Designing a minibinder against an Aeromonas GreA/GreB family elongation factor

Target sequence: MPEIYLTKNGLLKLQRELKKLQDEIRECNREIGKTVSLDNDLRENPEFLALRTKVEYELPAKISLLSGILNNHVLVETTDHILSNECEFIGVGNAVFLEDDAGNERLVHILGFGESNPERAIASFDTPLAKALLDREIGDAVILPYQGKSVTYEVVAISRSPYLQ

Starting binder: MHYEPASRESKKAIRVLARRMLSALQQILIENAPDMSSDEIRFWIKAVRILRRIAKSDDAKDQRESIIEEVAWLFEKLERLENN

The predicted pose of the binder on its target:
Amino acid sequence: MPEIYLTKNGLLKLQRELKKLQDEIRECNREIGKTVSLDNDLRENPEFLALRTKVEYELPAKISLLSGILNNHVLVETTDHILSNECEFIGVGNAVFLEDDAGNERLVHILGFGESNPERAIASFDTPLAKALLDREIGDAVILPYQGKSVTYEVVAISRSPYLQ
Amino acid sequence: MHYEPASRESKKAIRVLARRMLSALQQILIENAPDMSSDEIRFWIKAVRILRRIAKSDDAKDQRESIIEEVAWLFEKLERLENN
């Protein structure tokens, strides 16, 4: 199984999401019980069929996925790359400072699963943006999408992301 | 500036110091760039490039006087910023 990275904050977020999904199954089962007691012919009731599909297929599938990630992940903050404060090549947990030919700057944080946030310049390690940057060194030229165009950047600086604990 | 040929031990010490400072400068640039002017960003980009060249120098050809002068100027500038 390929390694799945999580930051400490990402781990907490997934734990809360798993709890929410487990609570949602209990609520859906309570609603099913109430609906069954009020109506004897539920096979054609769209609301009952939606609840049943959610409890039997949708929620268990999501819970299984998140449980698998929670049981088999690598914490970014505990990796050798982050603990040694490696700043010569780009790895998960780094912030990367870029400059194009016009002198425009771009900052990218490469973080864990489910943590992408374009407004905060965060890319999850498994996105195309992060994959184009991973293993690159300072001075490398990389081509990245920006506002629907391909732009060539130079890697100017690499550091530990301030989003890590 | 009068320059004496650096000993092998002095050049090694400068490279070690440059590696330590490189990590700090990259962190400073990345954390503070949103609040920096364009001139400040250009200065810090130049500083990072200078320190990286020095930190990676295993070749005696990179020990020209101008590199040593750039290092001294950079350390003086960084010290001034810390005291502000």
């Amino acid at each position: 199984m390929p390694e799945i990275y999580l930051t400490k904050n990402g781990l907490l977020k997934l734990q809360r999401e798993l709890k929410k999904l487990q609570d949602e199954i209990r609520e859906c089962n309570r609603e099913i019980g109430k609906t069954v007691s009020l109506d004897n012919d539920l096979r054609e009731n769209p609301e009952f069929l939606a609840l049943r599909t959610k409890v039997e297929y949708e929620l268990p599938a999501k819970i299984s996925l998140l449980s698998g990630i929670l049981n088999n992940h690598v914490l970014v903050e505990t990796t050798d790359h982050i603990l040694s404060n490696e700043c010569e090549f780009i790895g998960v947990g780094n912030a990367v400072f870029l400059e194009d030919d016009a002198g425009n700057e771009r900052l990218v944080h490469i973080l864990g699963f489910g943590e992408s946030n374009p407004e905060r310049a965060i890319a999850s390690f498994d996105t195309p943006l992060a994959k184009a940057l991973l293993d690159r060194e300072i001075g490398d030229a990389v081509i990245l999408p920006y506002q629907g165009k391909s732009v060539t950047y130079e890697v100017v600086a690499i550091s530990r992301s301030p989003y890590l604990q | 500036m009068h320059y004496e040929p650096a000993s092998r031990e002095s050049k090694k010490a400068i490279r070690v110091l440059a590696r330590r400072m490189l990590s700090a400068l990259q962190q400073i640039l990345i954390e503070n760039a949103p609040d920096m002017s364009s001139d400040e960003i250009r200065f810090w980009i130049k500083a990072v490039r200078i320190l990286r060249r020095i930190a990676k120098s295993d070749d005696a050809k990179d020990q020209r006087e101008s590199i040593i002068e750039e290092v001294a100027w950079l350390f003086e500038k960084l010290e001034r910023l810390e005291n502000n």

All structures and binding changes here are a computational model's predictions, not measurements.

Q: How does K56R, in the binder's second helix, compare with the starting design?

A: It is predicted to be neutral. Lys56 has no lasting contact with the target, and arginine keeps the charge while only grazing target Ile138. The starting design remains the current lead.

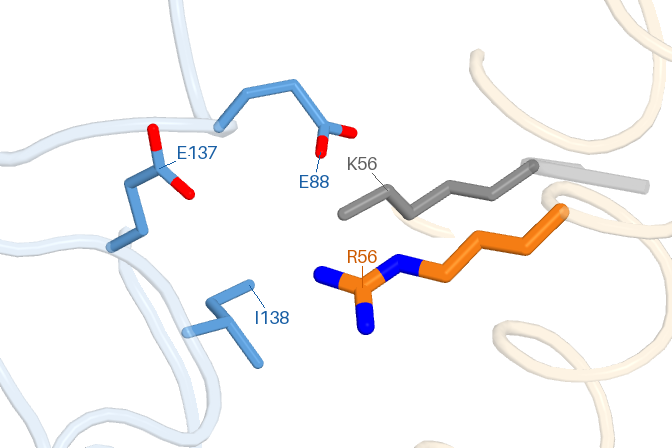
K56R near target Glu88, Glu137 and Ile138, with the old side chain gray, the new one orange and target residues blue. The close-ups each come from a single predicted structure, whose polar contacts are dashed; a bond that most other predictions lack is treated as absent in the text.

Q: What does L29I+A33V do in the first helix?

A: The candidate ranks lower and is dropped. Binder Leu29 and Ala33 both rest against target Phe97, whereas the variant cannot be placed reliably. Both replacements branch close to the backbone, which may suit the helix or the ring's surface less well.

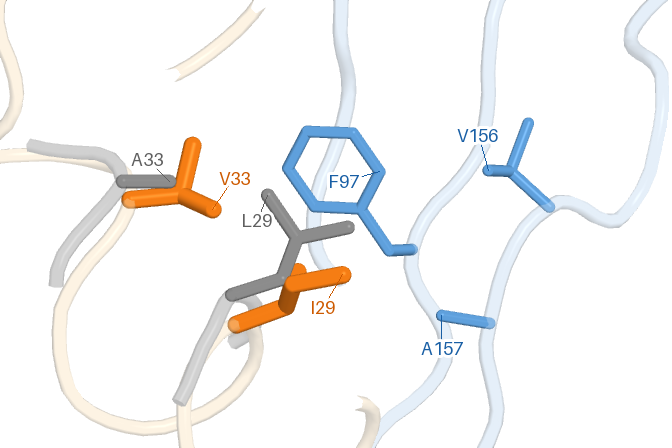
L29I+A33V overlaid on the earlier pose, beside target Phe97, Val156 and Ala157.

Q: What about V48I, in the second helix?

A: The modelled interaction gets stronger, and this becomes the current lead. Binder Val48 brushes target Val156; the longer isoleucine also brushes Ala157, while binder Ile45 loses contact with target Phe97. Extra nonpolar reach may help, but such light contacts do not fully explain the gain.

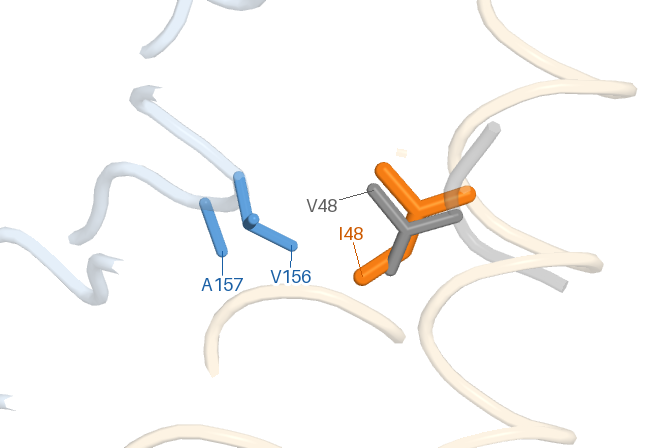
V48I beside target Val156 and Ala157.

Q: How does L22R+A33I+I45E fare?

A: It ranks far lower and is discarded. In the lead, Leu22 is free of the target, Ala33 meets target Phe97 and Ile45 meets target Val156. The variant's placement is uncertain. Glutamate at 45 could be repelled by target Glu99, and isoleucine could crowd Phe97, but no single mutation can be blamed.

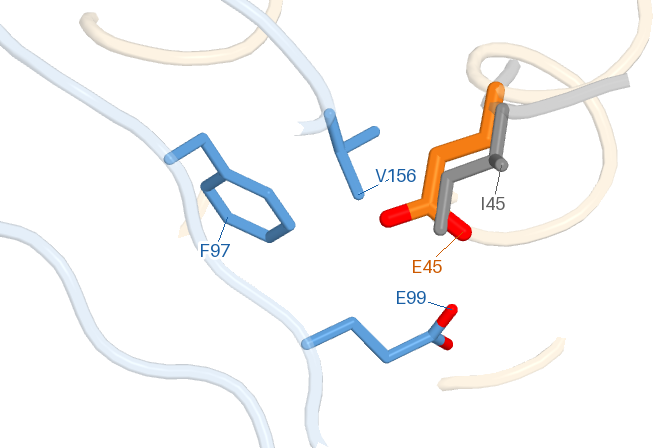
I45E overlaid on the earlier pose, near target Phe97, Glu99 and Val156.

Q: What follows from Q26W+E31V, in the first helix?

A: The pair is predicted to be strongly deleterious, so the lead stands. Binder Gln26 lies against target Ala157 and Ile158 and hydrogen-bonds to the latter's backbone, while binder Glu31 touches target Pro162. No trustworthy arrangement emerges for the variant. Tryptophan may be too bulky here, though valine's part is unresolved.

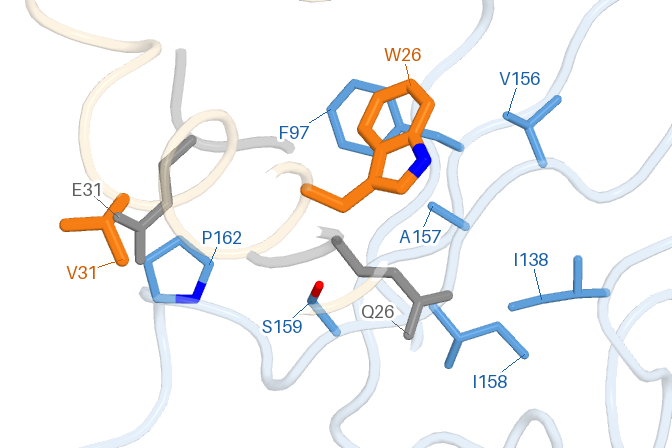
Q26W+E31V with target residues including Ala157, Ile158 and Pro162.

Q: And L29N+I30F, on the same helix?

A: The modelled interaction gets much weaker, and neither mutation is kept. Binder Leu29 covers target Phe97, and Ile30 nestles among target Ala95, Phe97, Leu107, Ala157, Ile158 and Ser159. The variant's position is unreliable. Plausibly, asparagine gives up nonpolar contact while a rigid ring overfills the space isoleucine occupies.

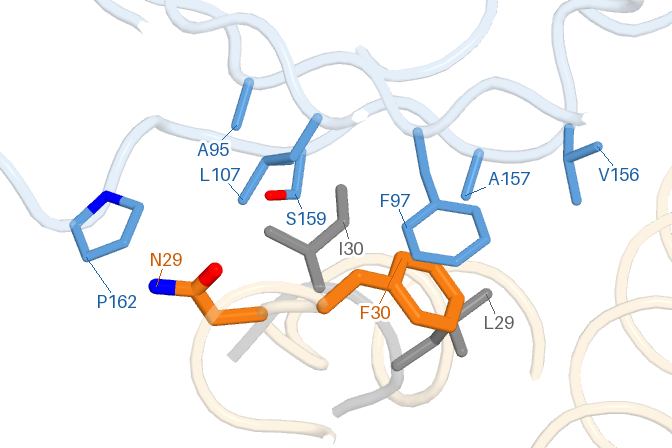
L29N+I30F overlaid on the earlier pose, near target Ala95, Phe97 and Leu107.

Q: Where does L22R+S23N+Q26I rank?

A: Far lower, leaving the lead unchanged. Binder Leu22 has no stable partner, but Ser23 hydrogen-bonds to target Asn85, and Gln26 to the backbone of target Ile158. The model cannot settle on a placement for the variant. Isoleucine's side chain cannot hydrogen-bond, so losing polar contacts is one possible cause.

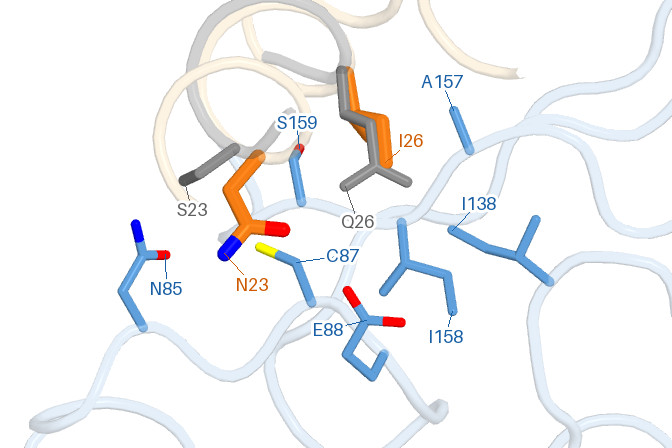
S23N and Q26I overlaid on the earlier pose, near target Asn85, Ala157 and Ile158.

Q: What happens with I41R+I45K, in the second helix?

A: This candidate ranks far higher and becomes the current lead. Binder Ile41 only touches target Glu105, whereas Arg41 adds a salt bridge to it. Binder Lys45 keeps isoleucine's contact with target Val156, reaches Phe97, and forms salt bridges with Glu99 and Glu105. Elsewhere, binder Leu22 and Gln26 meet target Ile138, and Gln26 hydrogen-bonds to the backbone of target Cys87.

Long, positive side chains seem to suit this patch, with carbon stems covering nonpolar surface and tips reaching the acids. The gain belongs to the pair, since neither is tested alone.

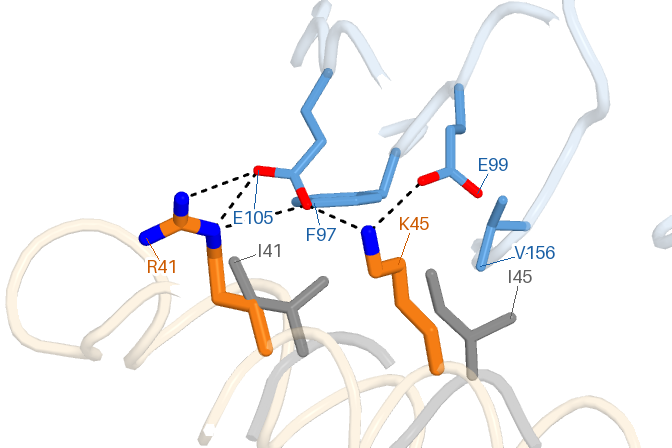
I41R+I45K beside target Phe97, Glu99, Glu105 and Val156.

Q: How does L22R+Q26S+R52N, spanning both helices, compare?

A: It is predicted to be beneficial and takes over as the current lead. Binder Arg22 retains leucine's contact with target Ile138 and forms a salt bridge with target Glu88, which binder Arg19 releases. Ser26 gives up glutamine's backbone hydrogen bonds and touches only target Ala157. Asn52 stays against target Ile138, trading arginine's salt bridge with Glu154 for a hydrogen bond to the Ile138 backbone. Binder Ser23 also gains a hydrogen bond to the backbone of target Glu86, and binder Ile30 reaches target Pro162.

Smaller side chains may let the helices settle differently, though the credit cannot be divided. Evidently the lead can do without Gln26's hydrogen bonds, and L22R, present in earlier low-ranking candidates, is acceptable in this setting.

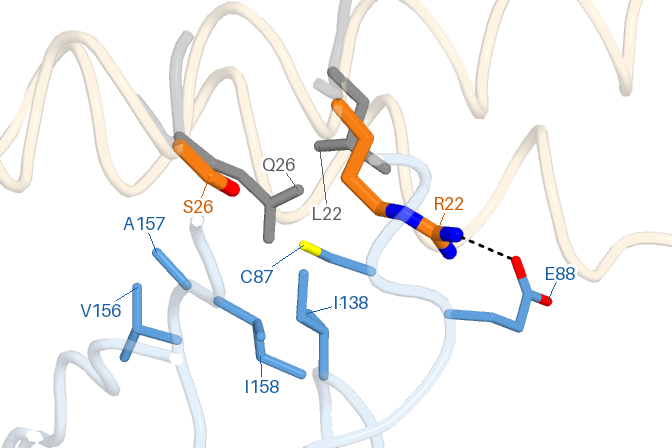
L22R and Q26S near target Glu88, Ile138 and Ala157.

Q: Does E9G, early in the first helix, matter?

A: The ranking is essentially unchanged, so it is not adopted. Neither glutamate nor glycine engages the target. A salt bridge appears between binder Arg20 and target Glu86 without evident benefit.

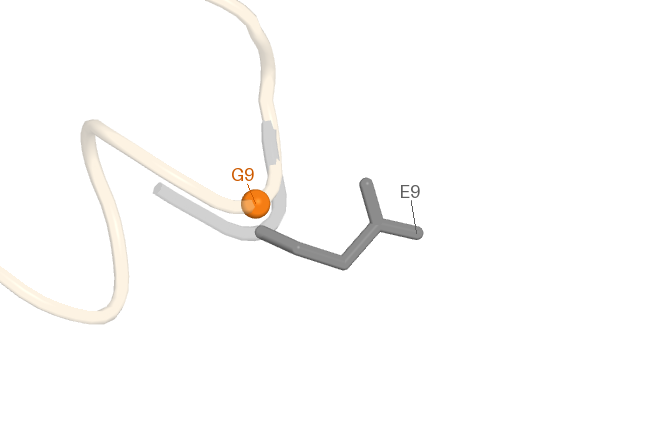
E9G, with no target residue close enough to draw.

Q: What is the effect of W44L, in the second helix?

A: It is predicted to be neutral, and the lead keeps Trp44. Neither side chain holds a target contact, which probably explains why the size change matters little.

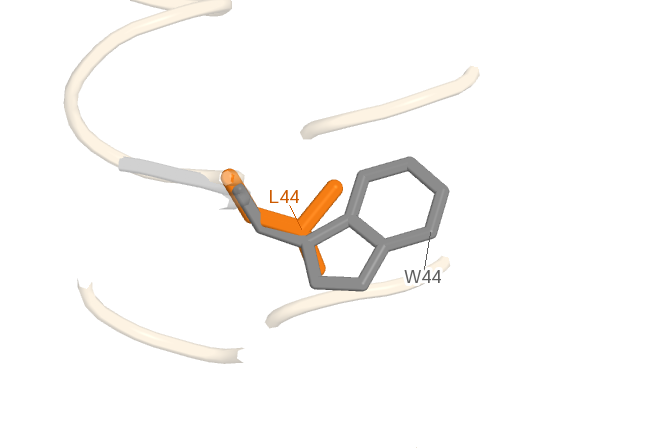
W44L, with no target residue within drawing range.

Q: How about I67A, in the third helix?

A: The modelled interaction stays about the same, as isoleucine and alanine both lie off the interface. Binder Ile67 is retained.

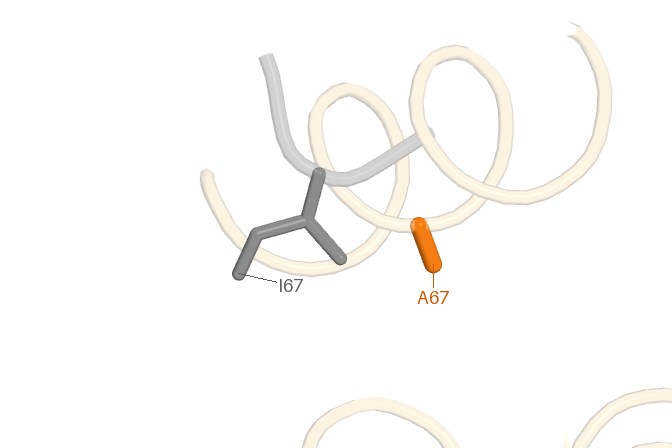
I67A with the old binder overlaid on the new pose and no target residue near enough to show.

Q: What does the third-helix charge reversal K77E do?

A: It ranks level with the lead and is left out. Neither residue contacts the target, so charge here seems unimportant.

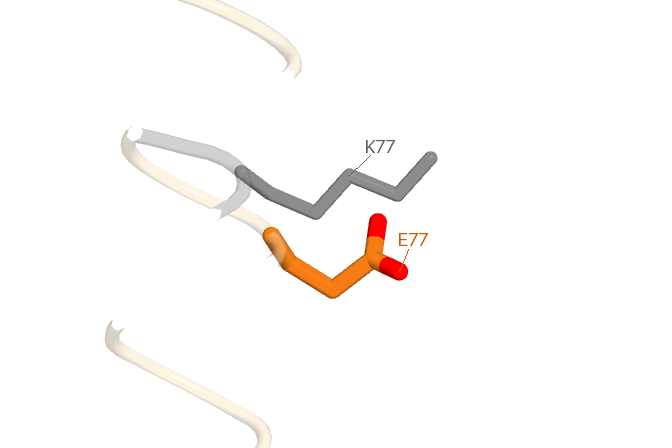
K77E with the old binder overlaid on the new pose and no target residue close enough to appear.

Q: How does R41Y+I48L, in the second helix, perform?

A: The modelled interaction gets weaker, so the lead stays. Binder Tyr41 touches target Phe97 and hydrogen-bonds to Glu99, but forfeits arginine's salt bridge with Glu105. Binder Ile48 now sits against target Ile138, whereas leucine merely skims Val156 and Ala157. Binder Arg22 also loses its salt bridge to target Glu88, although it and Ser26 gain backbone hydrogen bonds. The new contacts apparently do not repay the lost charge pairing and fit.

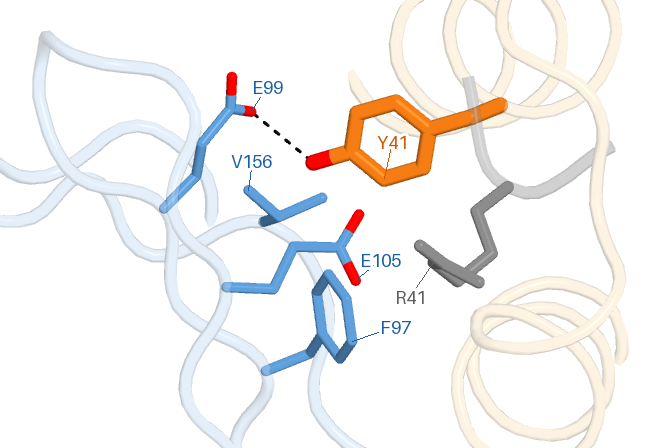
R41Y beside target Phe97, Glu99, Glu105 and Val156.

Q: What comes of Q27R+E31A, in the first helix?

A: The pair is predicted to be neutral and is not kept. Binder Gln27 rests against target Ser159, while arginine only brushes Ser159 and Asn85. Alanine drops Glu31's faint contact with target Pro162, and binder Ser23 loses its bond to the backbone of target Glu86. These contacts appear to contribute little.

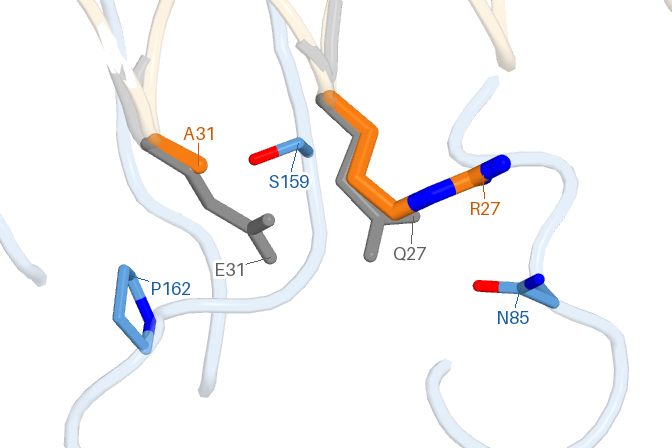
Q27R+E31A near target Asn85, Ser159 and Pro162.

The best design overall carries L22R+Q26S+I41R+I45K+V48I+R52N. It ranks far higher than the start, with a confidently predicted interface.

Final binder: MHYEPASRESKKAIRVLARRMRSALSQILIENAPDMSSDERRFWKKAIRILNRIAKSDDAKDQRESIIEEVAWLFEKLERLENN

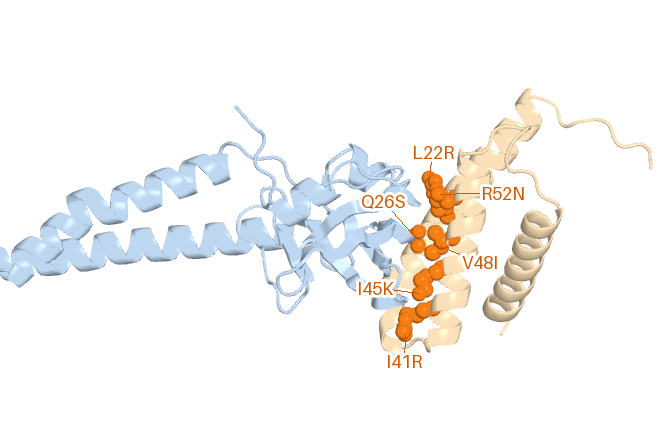
The final complex, with the target pale blue, the binder pale orange and side chains differing from the start as orange spheres.

The predictions favor a nonpolar center bordered by positive charge. Binder Leu29 and Ile30 cover the patch around target Phe97, and Ile48 meets target Ile138. Long basic side chains pair with the target's acids: Arg22 with Glu88, Arg41 with Glu105, Lys45 with Glu99 and Glu105, Arg49 with Glu99 and Glu154, and Lys56 with Glu137. Compact polar residues fit at binder positions 23, 26 and 52.

The predictions disfavor candidates with aromatic rings at binder positions 26, 30 or 41, an acid at 45, isoleucine at 26, or replacements at 29 and 33, though each is seen only alongside other mutations. The mutations tried away from the interface make little predicted difference.